Mutating an antibody Fv against an FeS cluster biogenesis domain-containing protein

The target is an FeS cluster biogenesis domain-containing protein from Bacillaceae: MKLEISQEAAQWYKEELELQANQSLRLFVRYGGVGGLQPGFSLAVKPEQPKEPLTQTSKEEITFYIEEEDSWYFDGHDLTVKYDASLDEPSFDYNETA

The starting Fv, with VH and VL each numbered sequentially: VH: EVQLVQSGGGLVKPGGSLRLSCAASGITISDYGFSWVRQAPGKGLEWVSVISVRGIKLYADSVKGRFTISRDNSKNTLYLQMNSLRAEDTAVYYCARVLLNDGGTTSMDYWGQGTLVTVSS VL: DIQMTQSPSSLSASVGDRVTITCRASQSIENWLNWYQQKPGKAPKLLIYAASNLQSGVPSRFSGSGSETEFTLTISSLHPDDFATYYCQQTFDANSLTFGQGTKVEIK

Backbone model:
Amino acid sequence: MKLEISQEAAQWYKEELELQANQSLRLFVRYGGVGGLQPGFSLAVKPEQPKEPLTQTSKEEITFYIEEEDSWYFDGHDLTVKYDASLDEPSFDYNETA
Amino acid sequence: EVQLVQSGGGLVKPGGSLRLSCAASGITISDYGFSWVRQAPGKGLEWVSVISVRGIKLYADSVKGRFTISRDNSKNTLYLQMNSLRAEDTAVYYCARVLLNDGGTTSMDYWGQGTLVTVSS
Amino acid sequence: DIQMTQSPSSLSASVGDRVTITCRASQSIENWLNWYQQKPGKAPKLLIYAASNLQSGVPSRFSGSGSETEFTLTISSLHPDDFATYYCQQTFDANSLTFGQGTKVEIK
Repeated sequence: MKLEISQEAAQWYKEELELQANQSLRLFVRYGGVGGLQPGFSLAVKPEQPKEPLTQTSKEEITFYIEEEDSWYFDGHDLTVKYDASLDEPSFDYNETA
Repeated sequence: EVQLVQSGGGLVKPGGSLRLSCAASGITISDYGFSWVRQAPGKGLEWVSVISVRGIKLYADSVKGRFTISRDNSKNTLYLQMNSLRAEDTAVYYCARVLLNDGGTTSMDYWGQGTLVTVSS
Repeated sequence: DIQMTQSPSSLSASVGDRVTITCRASQSIENWLNWYQQKPGKAPKLLIYAASNLQSGVPSRFSGSGSETEFTLTISSLHPDDFATYYCQQTFDANSLTFGQGTKVEIK
């Protein structure tokens, strides 16, 4: 499973959440929401330090990561986090792992 | 009217196995998520397991590898298979429907009557 | 795991009293908090979902407030039927749908 984030999306999170250099942002799974990869679940973000990261990437001096305990959500998909300029917010693109 | 009718409890020795059943009426079990929640005598509620609408199964750490949640859509029934039972698994076990609320949060809005499981030598 | 801590663990009150129960999450859970009522020998009953929304059929004397880490269940005027144990619960972490330890409301 690979995690990628665009510079635009990383900058958006850094500003919106007022993140400092070298902080970590976890992408984690909630039981609820709509439009996620797995029906009945959704992906969200929160500032938190890694414990057992499955995958991580750094952009804008922020570490973005997914924990091992959330691996079940991605079920053979990679995640690309992009910026949607029309909505002025990040978007999540799920792609089957090659 | 929605009803969740539970069965399958009882007395079992440590290391033994038991299967709990939760039969639904008034709803189609494959349309919703369902959860098992237990309550040891004199104690609070403890989440045990959930099965999502798509069949994703999640477990509390205390039961992982020992318990299996499942359902049989043809019988409209939820199950909890409990293996390698321990004294600390002694509890009343409830099944509950997980509902997706307006706004996207979730809650457990219908509950079965509870089934007592006693694990004792 | 997100720990949910209720206070007080128990309280004694009279019919007509205003009762307040608090629930604290170990990290922000936004508004992903539910309140349940449980009477002895009975299954839990959903009272409040999404921190502040009253479940259908629940009396209007019950209300919920709060967000992030601090949440409150209030009974504006206690009725005999309200002597029960109350639990908060979060579903913000899909891997652990934790409950608070409970608050028992007893007759004085």

All structures here are predicted, and every verdict on binding is computed from them rather than measured.

1. Predicted affinity for the VH I56W, VH L58V mutant falls far below that of the starting design, which remains the running best. In the starting design, both CDR-H2 side chains rest on target F41 and W72, and VH I56 also reaches target Q38. The mutant cannot be placed on the target with confidence. Tryptophan may crowd this aromatic patch and valine may fall short of it, but their effects cannot be separated.

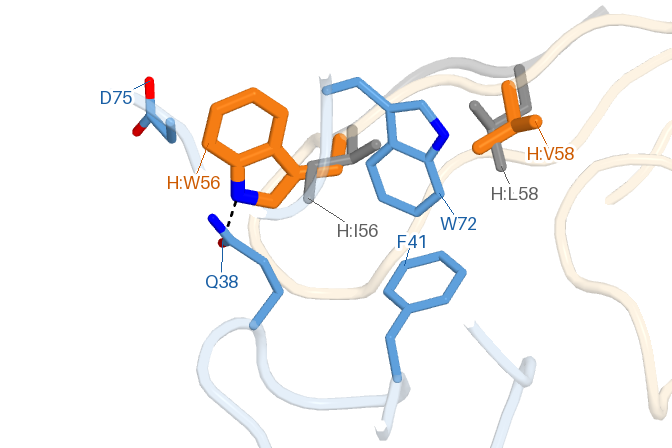
VH I56W and L58V with target Q38, F41 and W72, showing old side chains in gray, new ones in orange and target residues in blue. These views use one predicted model apiece and draw its polar contacts as dashes; a bond that most other predictions lack is treated as absent in the text.

2. VH L58S with VL L97M, applied to the running best, yields a looser predicted binder and is not kept. The small, polar serine loses leucine's contact with target F41 and W72, while methionine in CDR-L3 still lies against target Y31. The binder shifts, gaining VH contacts with target Y31 but losing others with target G32, Q38 and P39. Lost hydrophobic cover is a plausible cause, though either mutation could contribute.

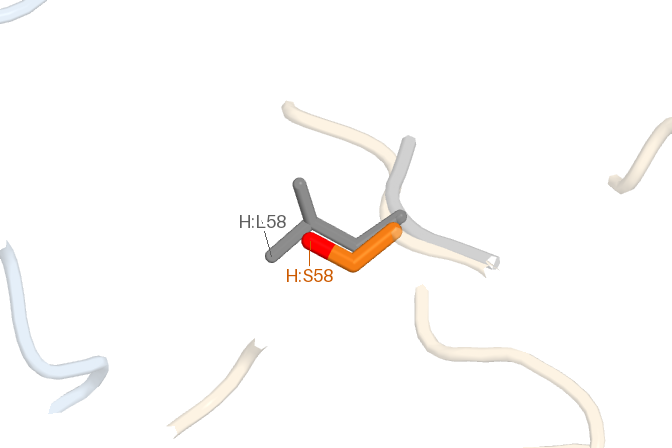
VH L58S, with the old binder laid onto the new pose and no target residue near enough to draw.

3. Here is what VL A94Y does: it lowers predicted affinity sharply, so it is discarded. The CDR-L3 alanine makes a backbone-to-backbone hydrogen bond with target V29 and nestles among target V29, R30, Y31, F41 and W72. Tyrosine retains only the contact with target Y31, and new contacts elsewhere, including a salt bridge from VH K64 to target E69, do not compensate. The site probably has room for only a small side chain.

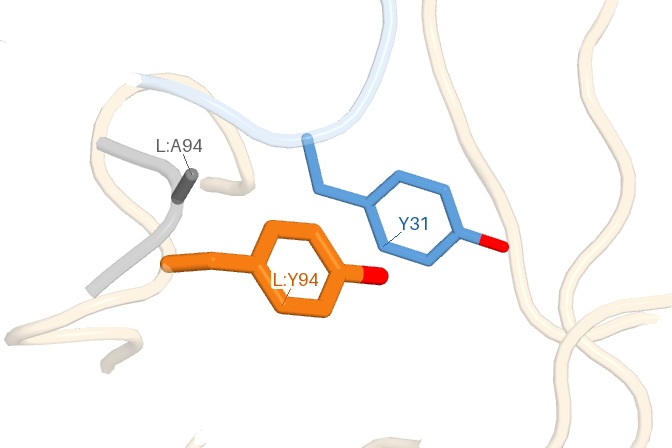
VL A94Y with target Y31, the old binder laid onto the new pose.

4. For VL F92Y, the prediction is an improvement, and this mutant becomes the running best. Either ring at this CDR-L3 position lies against target F28 and R30, a natural setting for an aromatic residue, which can stack with both phenylalanine and arginine. The added hydroxyl makes no evident new bond, so the contacts leave the gain unexplained.

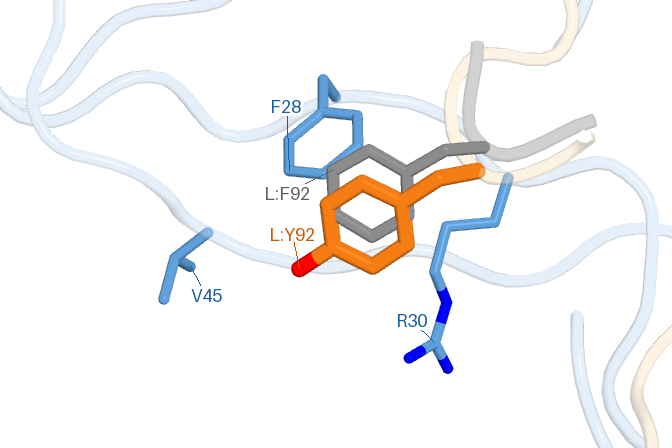
VL F92Y with target F28, R30 and V45.

5. Predicted affinity for the VH L58M, VL E30D mutant drops steeply, and neither mutation is carried forward. In the starting design, VH L58 covers target F41 and W72, and VL E30 in CDR-L1 forms a salt bridge with target R30. Methionine is more flexible than leucine, and aspartate is shorter than glutamate. Both changes look conservative, yet no reliable binding pose emerges, so neither can be singled out.

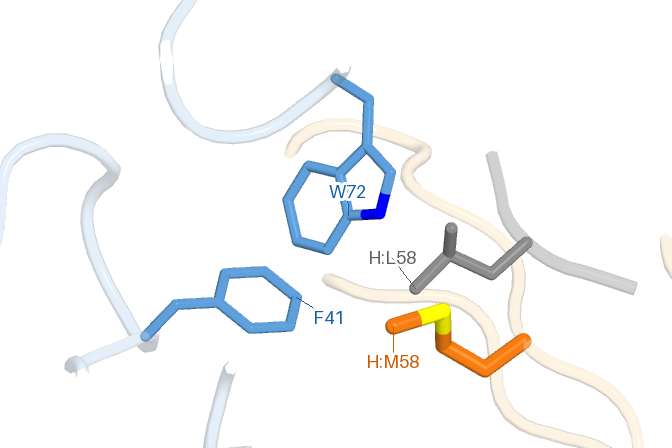
VH L58M with target F41 and W72.

6. VH N101H with VH T106S yields a tighter predicted binder, the new running best. Both sit in CDR-H3. VH position 101 has no lasting target contact before or after, while serine preserves threonine's hydrogen bond to the backbone of target Y31 and its packing on that residue. Nearby, VH L100 moves from target G32 to Y31, a larger hydrophobic surface. That adjustment may explain the gain, but the credit belongs to the pair.

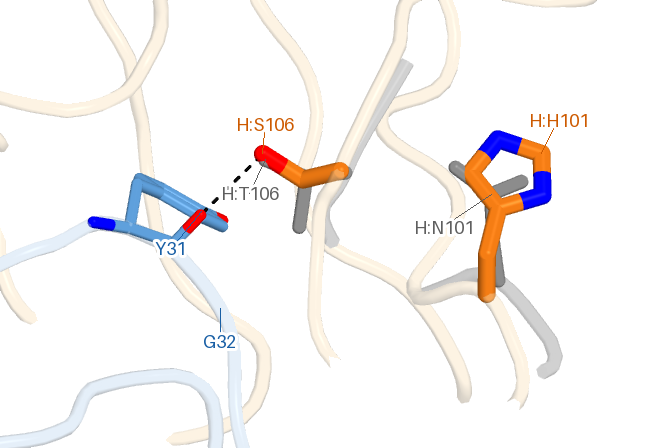
VH T106S and N101H with target Y31 and G32.

7. Here is what reverting with VL Y92F does: it leaves predicted affinity about the same, and the running best keeps its tyrosine. Phenylalanine meets target F28 and R30 just as tyrosine does. The advantage seen in mutant 4 is not evident alongside the new CDR-H3, so the shared ring probably matters more than the hydroxyl.

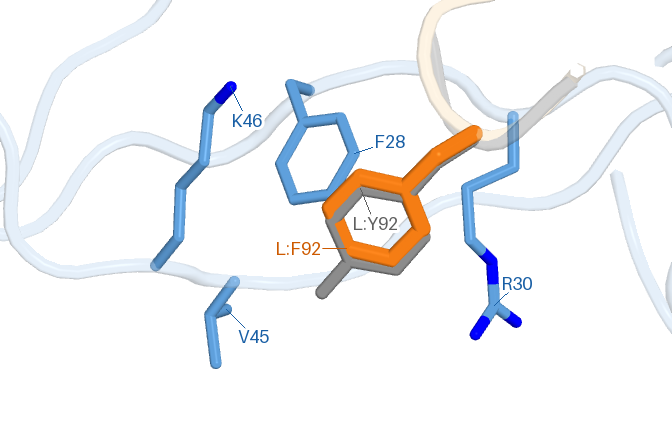
VL Y92F with target F28, R30, V45 and K46.

8. For VH R54L with VH G104S, the prediction is a decline from the running best, and both are dropped. Leucine in CDR-H2 touches target P39 as arginine did, and serine in CDR-H3 keeps glycine's backbone hydrogen bond with target G33. These contacts do not account for the loss. Serine might restrict a loop shape that glycine allows, but that mutation is not tested alone.

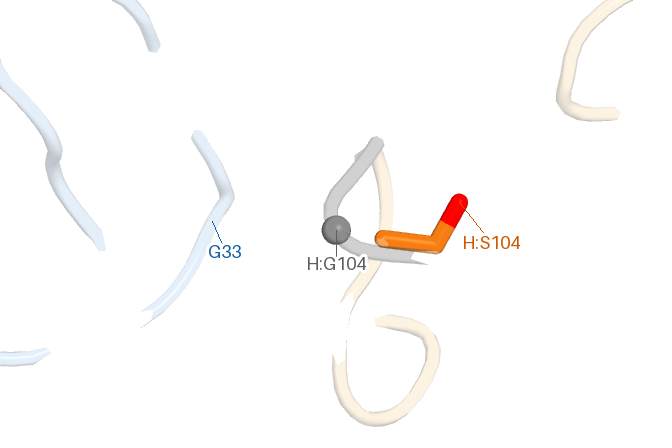
VH G104S with target G33.

9. Predicted affinity for the VL D93I mutant goes down, so the aspartate stays. This CDR-L3 residue lies near the like charge of target E69, and isoleucine removes that pairing while adding contact with target F28. However, VL N95 loses its hydrogen bonds to target D70 and W72 and its contact with target E69. The local benefit seems to be outweighed by disturbing a neighbor.

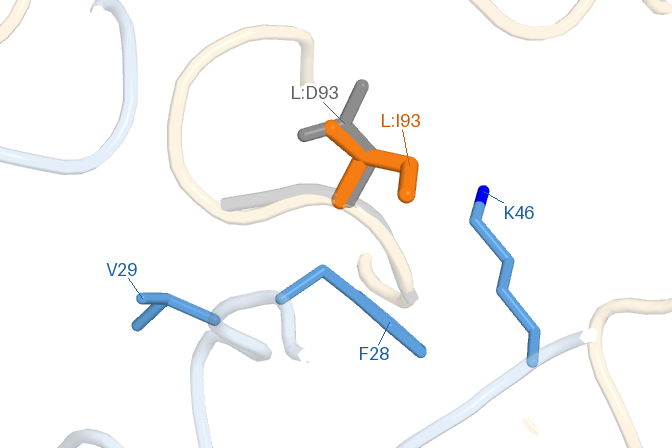
VL D93I with target F28, V29 and K46.

10. VL T91G yields a much looser predicted binder and is set aside. The backbone hydrogen bond from this CDR-L3 position to target Y31 survives, so no lost contact explains the drop. Threonine may help hold the loop in shape, whereas glycine leaves it freer to move.

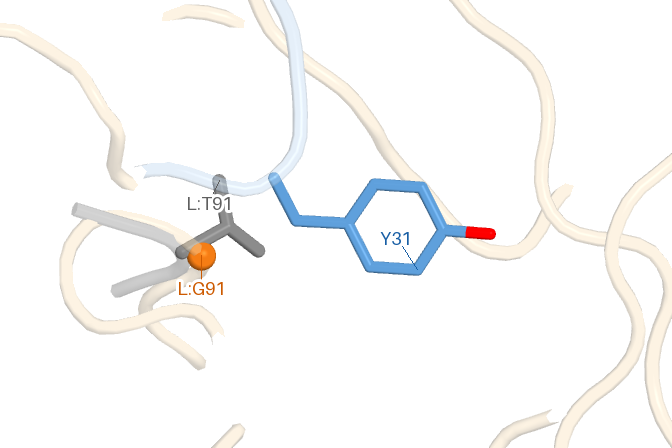
VL T91G with target Y31.

11. Here is what VH R54G does: it raises predicted affinity, giving a new running best. Arginine lies against target P39, which glycine only grazes. Evidently that side-chain contact is dispensable. Glycine may let CDR-H2 turn more comfortably beside the target's loop, a reading compatible with leucine bringing no evident benefit in mutant 8.

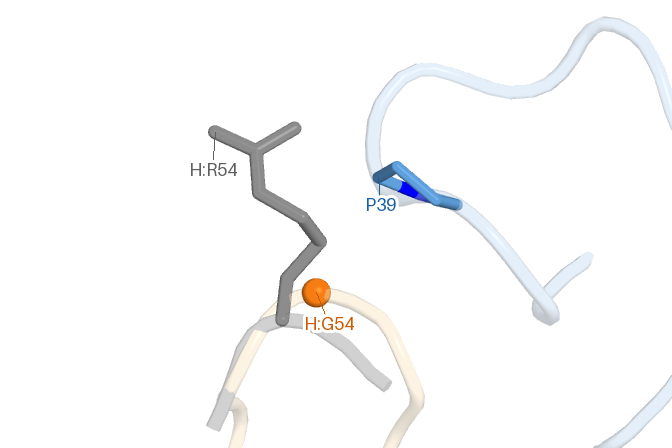
VH R54G with target P39.

12. For VL T91I with VL L97V, the prediction is a decline, and the running best stands. Isoleucine packs against target Y31 but gives up threonine's backbone hydrogen bond to it, while the shorter valine no longer reaches that residue steadily. A salt bridge from VL E30 to target R30 appears without making up the difference. Either mutation may weaken the hold on target Y31.

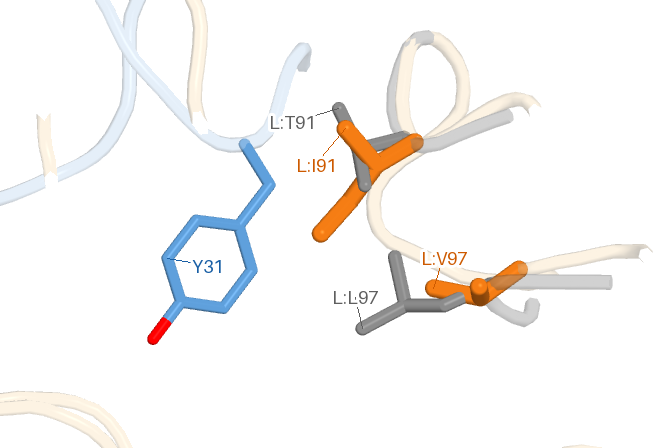
VL T91I and L97V with target Y31.

13. Predicted affinity for the VL T91I, VL Y92R mutant goes down by a wide margin, and it is not retained. This time isoleucine keeps the backbone bond to target Y31. Arginine still contacts target F28 and R30, but replaces an aromatic ring with a positive charge beside the positive R30. Repulsion is a reasonable suspect, although isoleucine also features in the weaker mutant 12 and may share the blame.

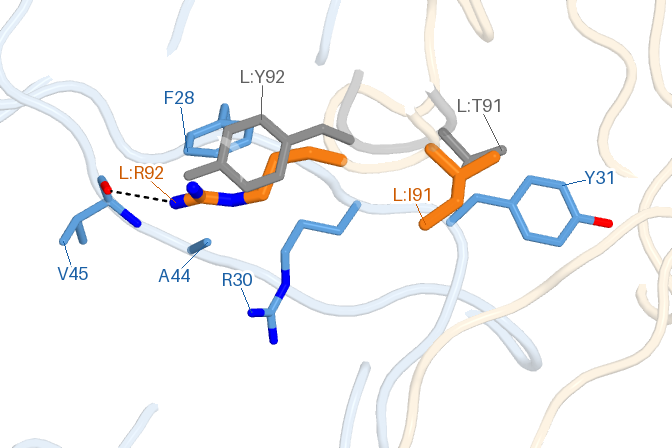
VL Y92R and T91I with target F28, R30 and Y31.

14. VL E30Q yields a binder predicted to be roughly equivalent to the running best, which stays unchanged. Despite its salt bridge in the starting design, the glutamate now only brushes target R30, and glutamine does likewise. Its charge appears to contribute little in this background.

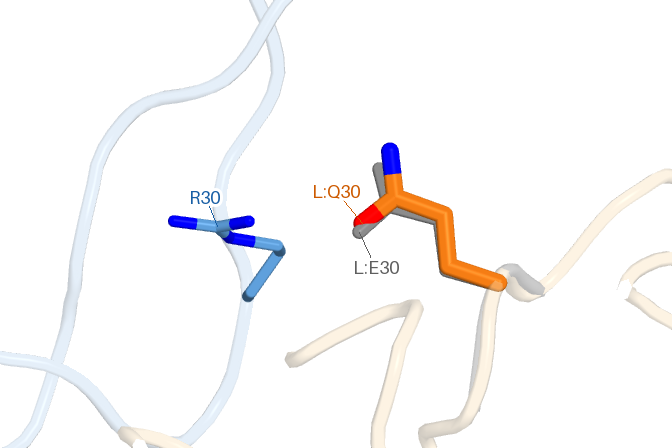
VL E30Q with target R30.

15. Here is what VL N95S does: it greatly lowers predicted affinity, so asparagine stays. This CDR-L3 residue hydrogen-bonds to target D70 and W72, in a helical stretch. Serine loses those bonds and has only marginal contact with target E69. It is polar too, but probably too short to stand in for an amide that can both donate and accept hydrogen bonds.

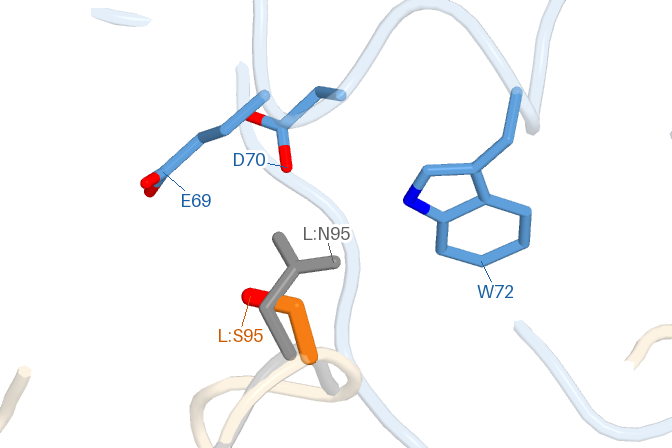
VL N95S with target E69, D70 and W72.

16. For VL N95R, the prediction is a large decline from the running best, and the mutation is dropped. Arginine bonds to the backbone of target E69 and lies against target E69 and W72, but loses asparagine's hydrogen bonds to target D70 and W72. A positive charge looks suited to these acidic neighbors, yet this result and mutant 15 suggest that precise hydrogen-bond geometry matters more.

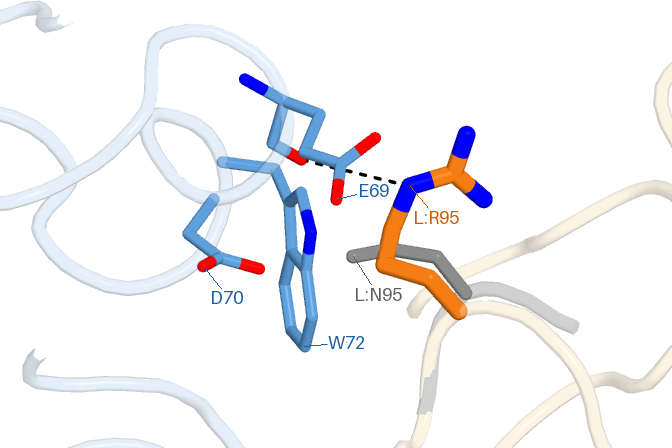
VL N95R with target E69, D70 and W72.

The best design overall is mutant 11, which carries VH R54G, N101H and T106S together with VL F92Y. Its interface is modelled with confidence, and it is predicted to bind far better than the starting design.

Its sequences are: VH: EVQLVQSGGGLVKPGGSLRLSCAASGITISDYGFSWVRQAPGKGLEWVSVISVGGIKLYADSVKGRFTISRDNSKNTLYLQMNSLRAEDTAVYYCARVLLHDGGTSSMDYWGQGTLVTVSS VL: DIQMTQSPSSLSASVGDRVTITCRASQSIENWLNWYQQKPGKAPKLLIYAASNLQSGVPSRFSGSGSETEFTLTISSLHPDDFATYYCQQTYDANSLTFGQGTKVEIK

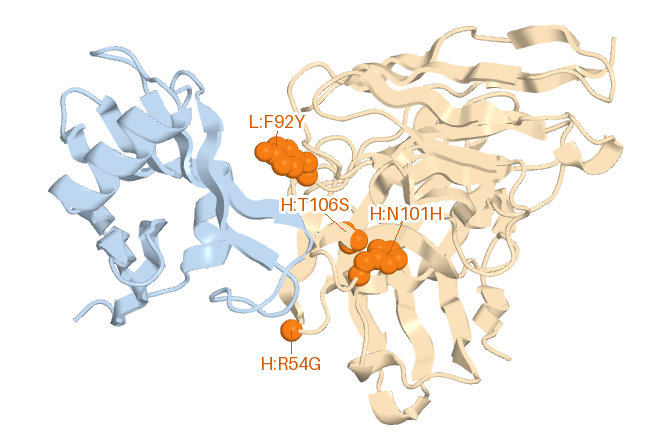
The whole final complex, with the target in pale blue, the binder in pale orange and side chains that differ from the start as orange spheres.

What does this target want? The predictions favor a binder that pairs with its exposed backbone and surrounds its aromatic side chains. Target Y31 is central: VH V50, V98 and L100 and VL W32 and L97 pack around it, while VH S106 and VL T91 hydrogen-bond to its backbone. VL A94 and VH G104 add backbone bonds to target V29 and G33.

In CDR-L3, the predictions favor threonine at VL 91, an aromatic ring at VL 92 against target F28 and R30, a small alanine at VL 94, and asparagine at VL 95 for target D70 and W72. In VH, they favor glycine at 54 and the pairing of H101 with S106. They also support keeping the branched hydrophobic VH I56 and L58 over target F41 and W72, though these are only changed in double mutants. The charge at VL 30 appears optional.

The changes to avoid, by the same predictions, are bulk at VL 94, glycine at VL 91, serine or arginine at VL 95, and probably a positive charge at VL 92. Even relieving an apparent charge conflict, as at VL 93, is disfavored when neighboring hydrogen bonds are lost with it.